User: The target is a DUF1127 domain-containing protein from Paracoccaceae: MAFAHDVQYLEHSLADRLHLLRAAFVEWNARRAVFRQVTDELSVLSDRDLADLGFSRLDIPRVAREAAAAV
The starting binder is a nanobody, numbered sequentially rather than by an antibody scheme: QVKLEESGGGSVQAGGSLRLSCAASGHISRVLSMGWFRQVPGKEREGVARIIPIIDRTWYADSVRDRFTISQDNAKNTVYLQMNSLKLEDTAIYYCTLGNGLLPSRPGPDDVWGQGTQVTVSS

Backbone model:
Amino acid sequence: MAFAHDVQYLEHSLADRLHLLRAAFVEWNARRAVFRQVTDELSVLSDRDLADLGFSRLDIPRVAREAAAAV
Amino acid sequence: QVKLEESGGGSVQAGGSLRLSCAASGHISRVLSMGWFRQVPGKEREGVARIIPIIDRTWYADSVRDRFTISQDNAKNTVYLQMNSLKLEDTAIYYCTLGNGLLPSRPGPDDVWGQGTQVTVSS
């Protein structure tokens, strides 16, 4: 790694990469929060309540993943 | 404080249509569902329709399925109930609800309720 101008280029590139990683983390965290919320709320429903929504208890992980992906 | 304001009720002949609106205002921090219940005086409230955007689901009572349609505006703070092919048995007070849970057909303990709007279907 050349030091003089490569260090300044690397600092600018690192700042850009840190912004991208932070944005990805914020997005990932928001999706995870939705996954947890949907999982928790569906898990306390009775089998009848779940059937009214059109799925079974076995579907909860898939429904929660779909909800998180739509964020 | 969340407030719900219903509109669109009234009188209509059987076979007709009405569209109910419900606008939510105030601090809305945890809304998982919006929907409609109805009550005939002397009877218990029954669920009519509910929209649950977070899981992309709608629910309808069997008595209104294929005749009523629930929808929501882009801001997610107004819900509509399009009521087509109205029958005499649809006569009731219609209540908008805003729920913090995912219960489809029953009221939740922390649900917010509107004041109700009368729908009267005559022959």
How does it sit?

Reply: All structures and binding effects here come from computation, with no experiment behind them. The binder meets a largely helical surface. In CDR1, L32 rests on target Q37. In CDR2, I54 and I55 cover target V34, V38, F55 and V63, while R57 and W59 reach target L53 and D52. In CDR3, L102, L103 and P104 lie along target E41, L42, L45, D49, D52 and L53, and R106 forms a salt bridge with target D49. This design is the initial reference.

User: Besides L32 on target Q37, the binder has R57 hydrogen-bonded to the target's L53 backbone, near the like-charged target R62. Does L32R+R57D make association less stable?

Reply: Yes, association is predicted to weaken, and the mutant has no reliable pose. Aspartate probably cannot replace arginine's hydrogen bond, but either mutation could be responsible.

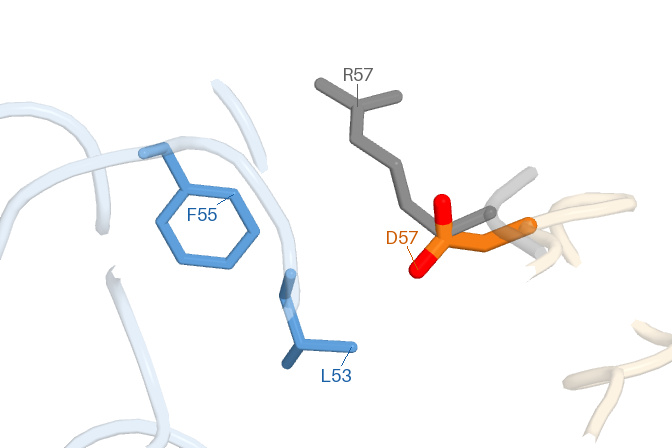
R57D overlaid on the reference pose near target L53 and F55, with the old side chain gray, the new one orange and target residues blue. Throughout, dashed lines are the polar contacts of just the one model drawn; the discussion ignores those that don't recur across predictions.

User: Binder I55 contacts target V38, F55 and V63. Is I55T tolerated without loss of affinity?

Reply: No, predicted affinity falls, and the model cannot place the binder confidently. Threonine is smaller and polar, which likely suits this hydrophobic patch poorly.

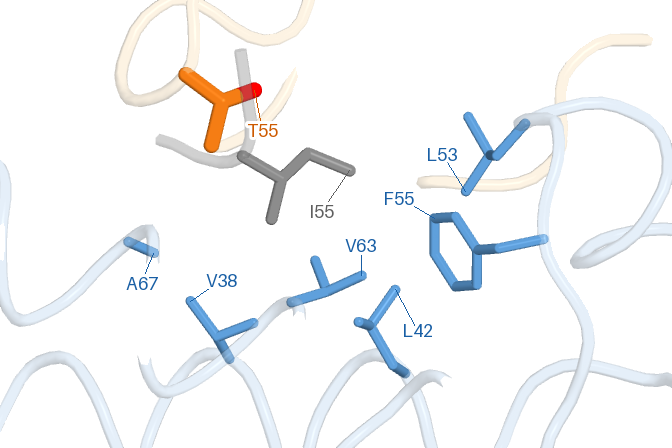
I55T overlaid on the reference pose, with target V38, F55 and V63.

User: Binder W59 lies against target D52. If the reference acquires W59Y, which way would binding move?

Reply: Downward in the prediction, with no dependable pose. Tyrosine is still aromatic, so tryptophan's broader ring may be what matters.

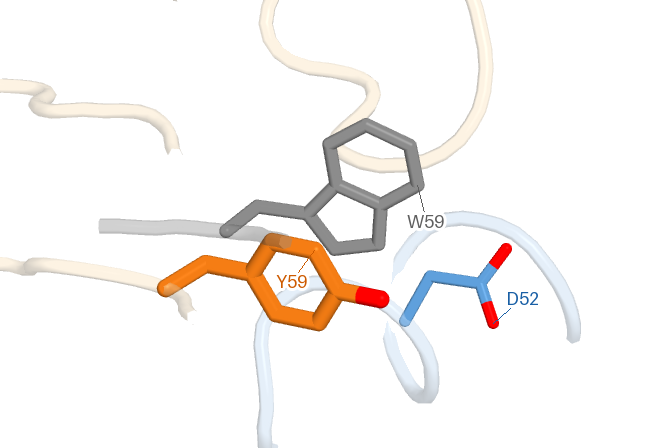
W59Y beside target D52.

User: Binder L103 touches target L45, and P104 touches target D49, D52 and L53. With L103M+P104L, would the complex be more or less stable?

Reply: Less stable, by the model, and the docking becomes uncertain. Losing proline's rigid ring may loosen CDR3, though the two effects cannot be separated.

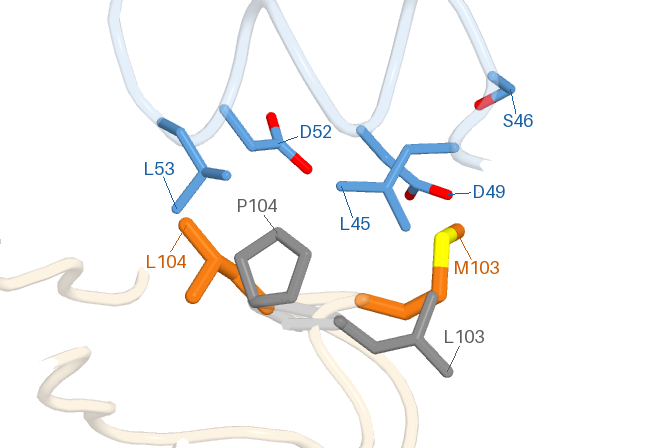
L103M+P104L overlaid on the reference pose, with target L45, D49, D52 and L53.

User: Binder L32 sits on target Q37, and binder I52 grazes target L53. Does L32I+I52K enhance binding?

Reply: No, it reduces predicted binding and leaves no convincing pose. A charged lysine beside the target's leucine is a plausible cause, but L32I could contribute.

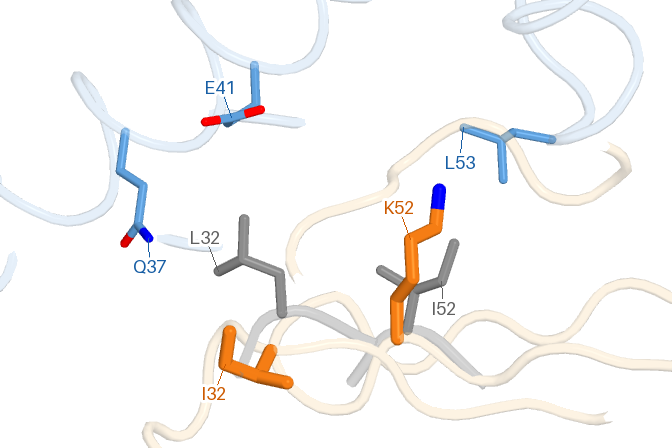
L32I+I52K overlaid on the reference pose, with target Q37, E41 and L53.

User: Binder L102 packs against target E41 and L42. Does L102F destabilize the association?

Reply: No, the modelled association becomes more stable, and this mutant is now the reference. F102 keeps both contacts and adds target V38, so the larger ring probably covers more hydrophobic surface. Binder R57 also no longer sits close to target R62.

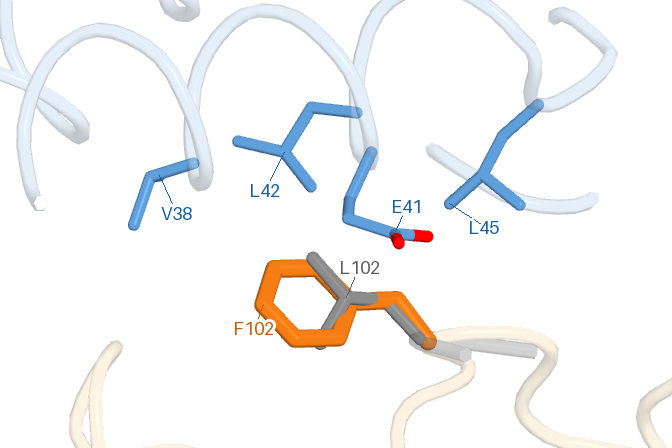
L102F among target V38, E41, L42 and L45.

User: Back to binder W59, on target D52. Is W59Q tolerated?

Reply: No, affinity is expected to drop, and no trustworthy pose emerges. Both glutamine and tyrosine can donate hydrogen bonds, which suggests that tryptophan's size and shape count for more.

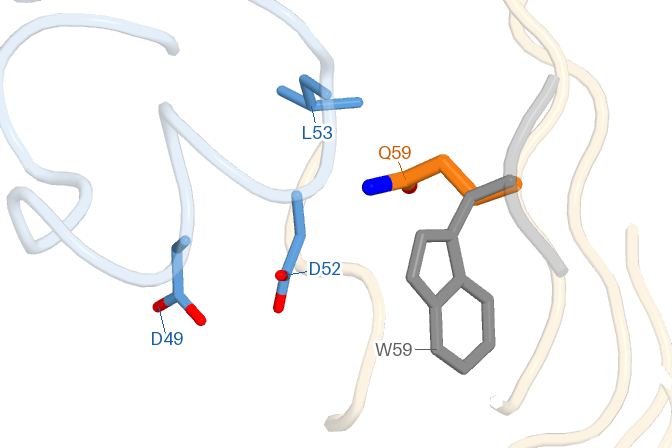
W59Q near target D49, D52 and L53.

User: Binder R57 bonds to the target's L53 backbone and now also leans on target F55. Where would R57I take binding?

Reply: Downward, the model suggests. Isoleucine only brushes target L53, and its side chain cannot hydrogen-bond. Binder I55 also loses target F55, and P104 loses target D49, so arginine may steady the surrounding interface.

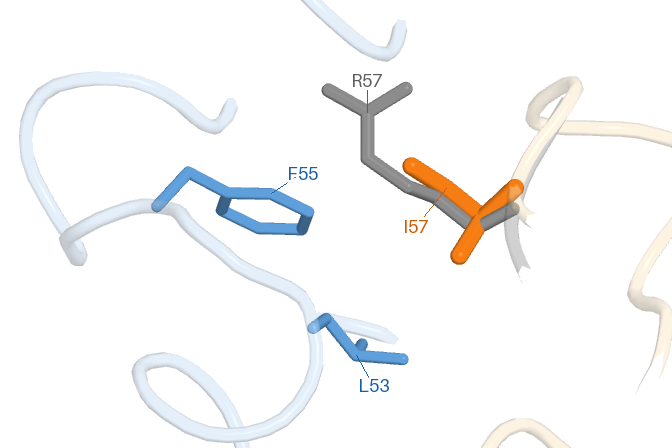
R57I beside target L53 and F55.

User: Binder F102 covers target V38, E41 and L42. Would F102I leave the complex more or less stable?

Reply: Less stable, as computed. Isoleucine touches the same residues, but binder I54 loses target V38, and P104 loses target D49 and D52. New contacts, including a salt bridge from binder D62 to target R48, do not compensate. The branched side chain may shift how the binder sits.

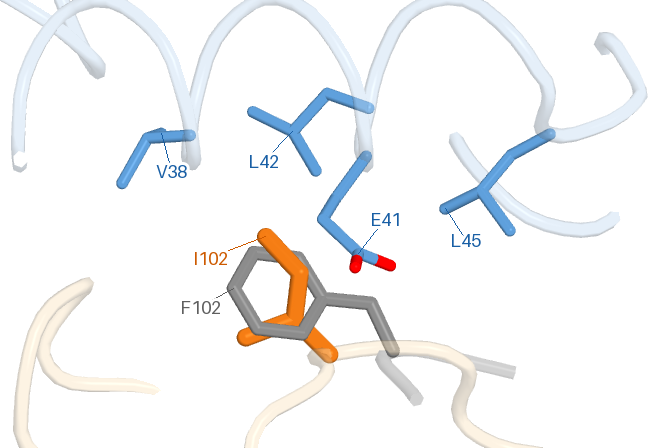
F102I among target V38, E41, L42 and L45.

User: In the reference, binder L32 and I52 pack against target Q37 and L53, respectively. Does L32H+I52V enhance binding?

Reply: No, predicted binding declines. Neither new residue keeps a steady contact, although binder V31 picks up target Q37. Valine may be too short to reach target L53, but its effect is not isolated.

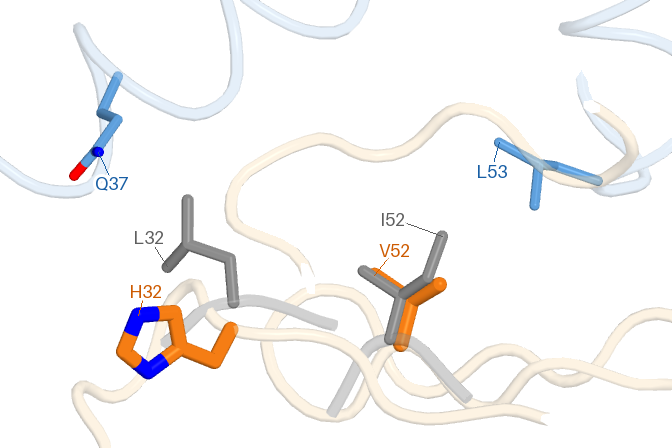
L32H+I52V with target Q37 and L53.

User: Binder L103 rests on target L45. Does L103Y make association less stable?

Reply: No, predicted stability rises greatly, and the mutant becomes the reference. Y103 still contacts target L45. Its ring may cover that leucine better, but the contacts alone do not explain so large a gain.

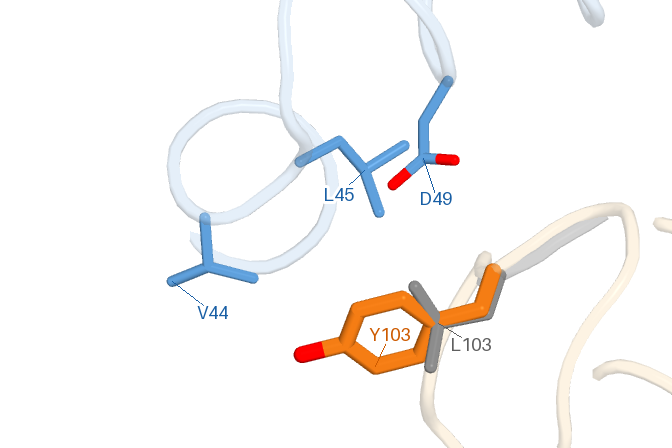
L103Y near target V44, L45 and D49.

User: Binder P107, in CDR3, has no lasting target contact. Is P107T tolerated?

Reply: Yes, with predicted affinity about unchanged. Threonine makes no steady contact either, which probably explains it. The reference keeps P107.

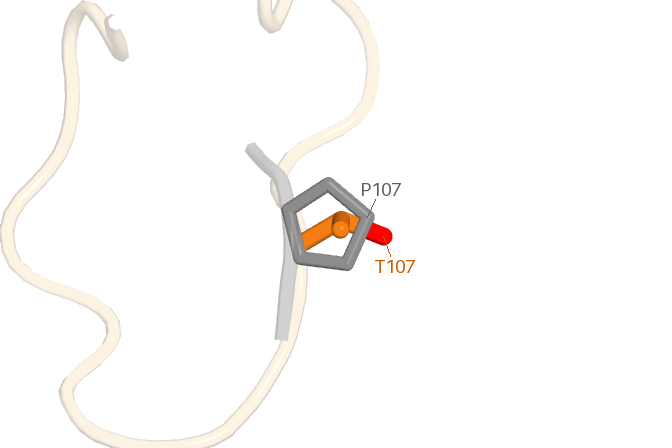
P107T, with no target residue close enough to draw.

User: Binder L32 now lacks a steady contact, and G101 grazes target E41. If the reference acquires L32Y+G101E, which way would binding move?

Reply: Upward in the prediction, so both mutations enter the reference. Y32 makes no steady contact, and E101 sits near the like-charged target E41, so neither offers a direct explanation. Binder R30 gains target V71 and V31 gains target V34, while I55 loses target V38. CDR1 may settle better, but neither mutation can take the credit alone.

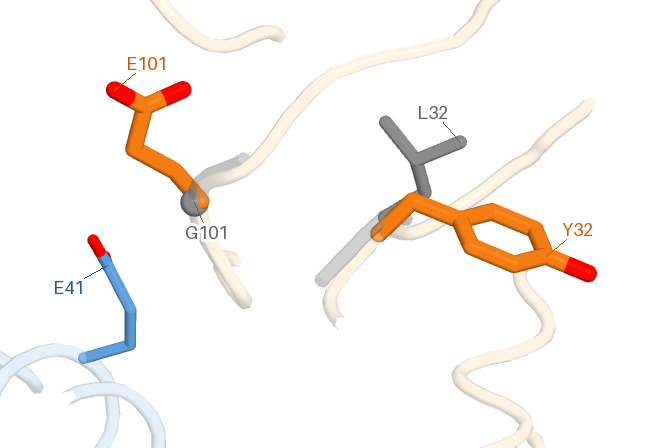
L32Y+G101E with target E41.

User: Binder N100 only skims target E41. Would N100L make the complex more or less stable?

Reply: About equally stable in the model, so N100 stays. Leucine brushes target Q37 and E41, probably too lightly to matter.

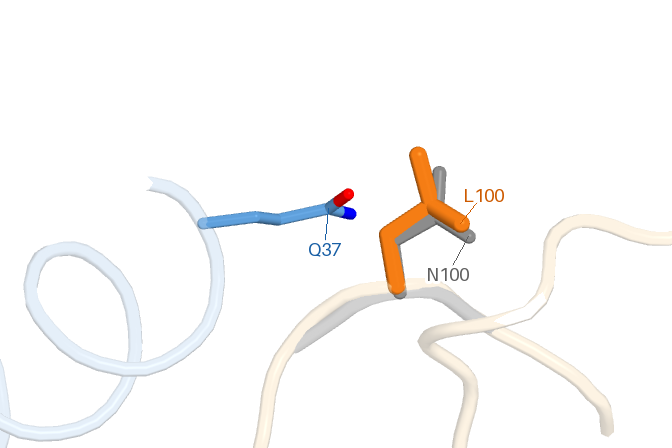
N100L near target Q37.

User: Binder R57 holds the target's L53 backbone and F55, while F102 covers target V38, E41 and L42. Does R57A+F102G enhance binding?

Reply: No, predicted binding falls sharply, with no credible pose. Removing both large side chains likely strips away a hydrogen bond and much packing, though their shares are unknown.

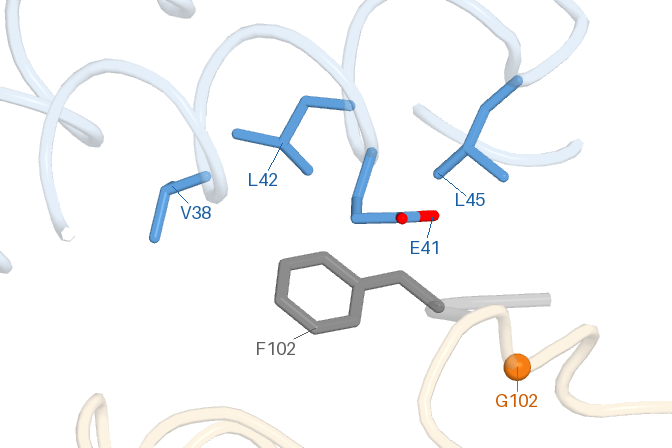
F102G overlaid on the reference pose, with target V38, E41, L42 and L45.

User: Binder E101 lies near target E41, next to F102 on its patch. Does reverting both, E101G+F102L, destabilize the association?

Reply: No, computed stability is about the same, and the reference stands. G101 grazes target E41, and L102 keeps target E41 and L42 but not V38. Among other shifts, binder S29 gains a hydrogen bond to target Q37, and V31 loses target V34. Relief of repulsion might offset lost packing, or phenylalanine may matter less in this background.

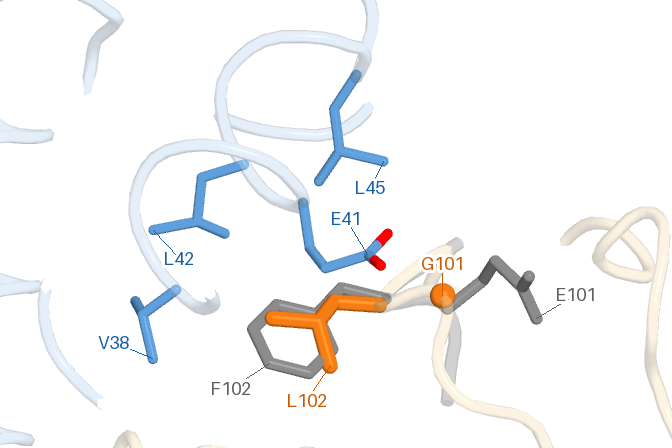
E101G+F102L with target V38, E41, L42 and L45.

User: Is E101H tolerated, replacing just that acid near target E41?

Reply: Yes, predicted affinity is essentially unchanged, and E101 stays. Histidine makes only glancing contact with target E41. This suggests that the glutamate is neither essential nor very costly.

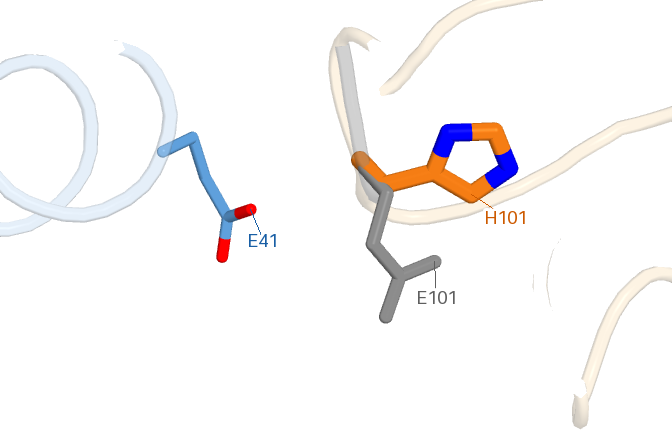
E101H beside target E41.

User: Binder N100 still only skims target E41. Where would N100G take binding?

Reply: Probably nowhere; the prediction stays flat and the reference is retained. Glycine also grazes target E41, and binder I55 regains target V38. With asparagine, leucine and glycine performing alike, this side chain seems to contribute little.

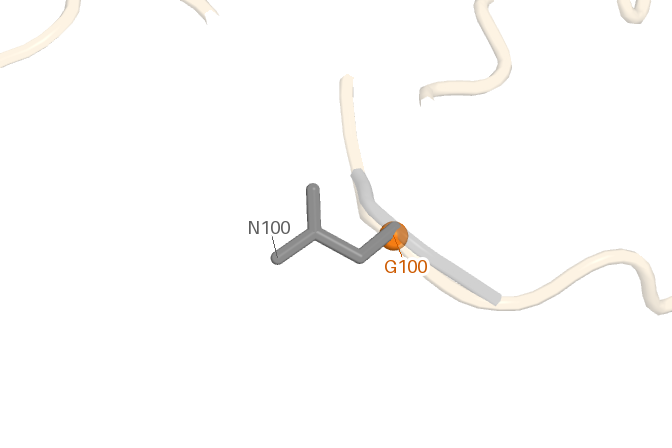
N100G, with no target residue close enough to draw.

User: Which design comes out best overall?

Reply: The one carrying L32Y+G101E+L102F+L103Y, with a confidently modelled interface and far better predicted binding than the start: QVKLEESGGGSVQAGGSLRLSCAASGHISRVYSMGWFRQVPGKEREGVARIIPIIDRTWYADSVRDRFTISQDNAKNTVYLQMNSLKLEDTAIYYCTLGNEFYPSRPGPDDVWGQGTQVTVSS

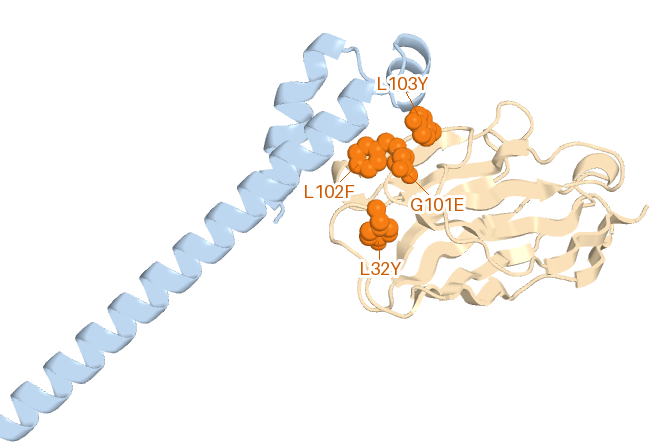
The final complex, with the target pale blue, the binder pale orange and side chains that differ from the start as orange spheres.

User: What does this target want from a binder?

Reply: The predictions favor broad hydrophobic coverage. In CDR3, that means Y103 on target L45, the clearest single gain, and F102 on target V38, E41 and L42, although leucine at 102 does about as well when paired with G101 in the final background. P104 sits against target D49, D52 and L53, but is changed only alongside another mutation.

In CDR2, they favor nonpolar I55 on target F55 and V63, the large W59 ring on target D52, and R57 donating a hydrogen bond to the target's L53 backbone. Binder I52 on target L53, I54 and V31 on target V34 and V38, and R30 on target V71 complete the interface, without individual tests. Binder positions 100, 101 and 107 accept the substitutions tried singly.

The predictions argue against a small polar residue at binder position 55, smaller side chains at 59, isoleucine at 57 or 102, and stripping the side chains from 57 and 102 together.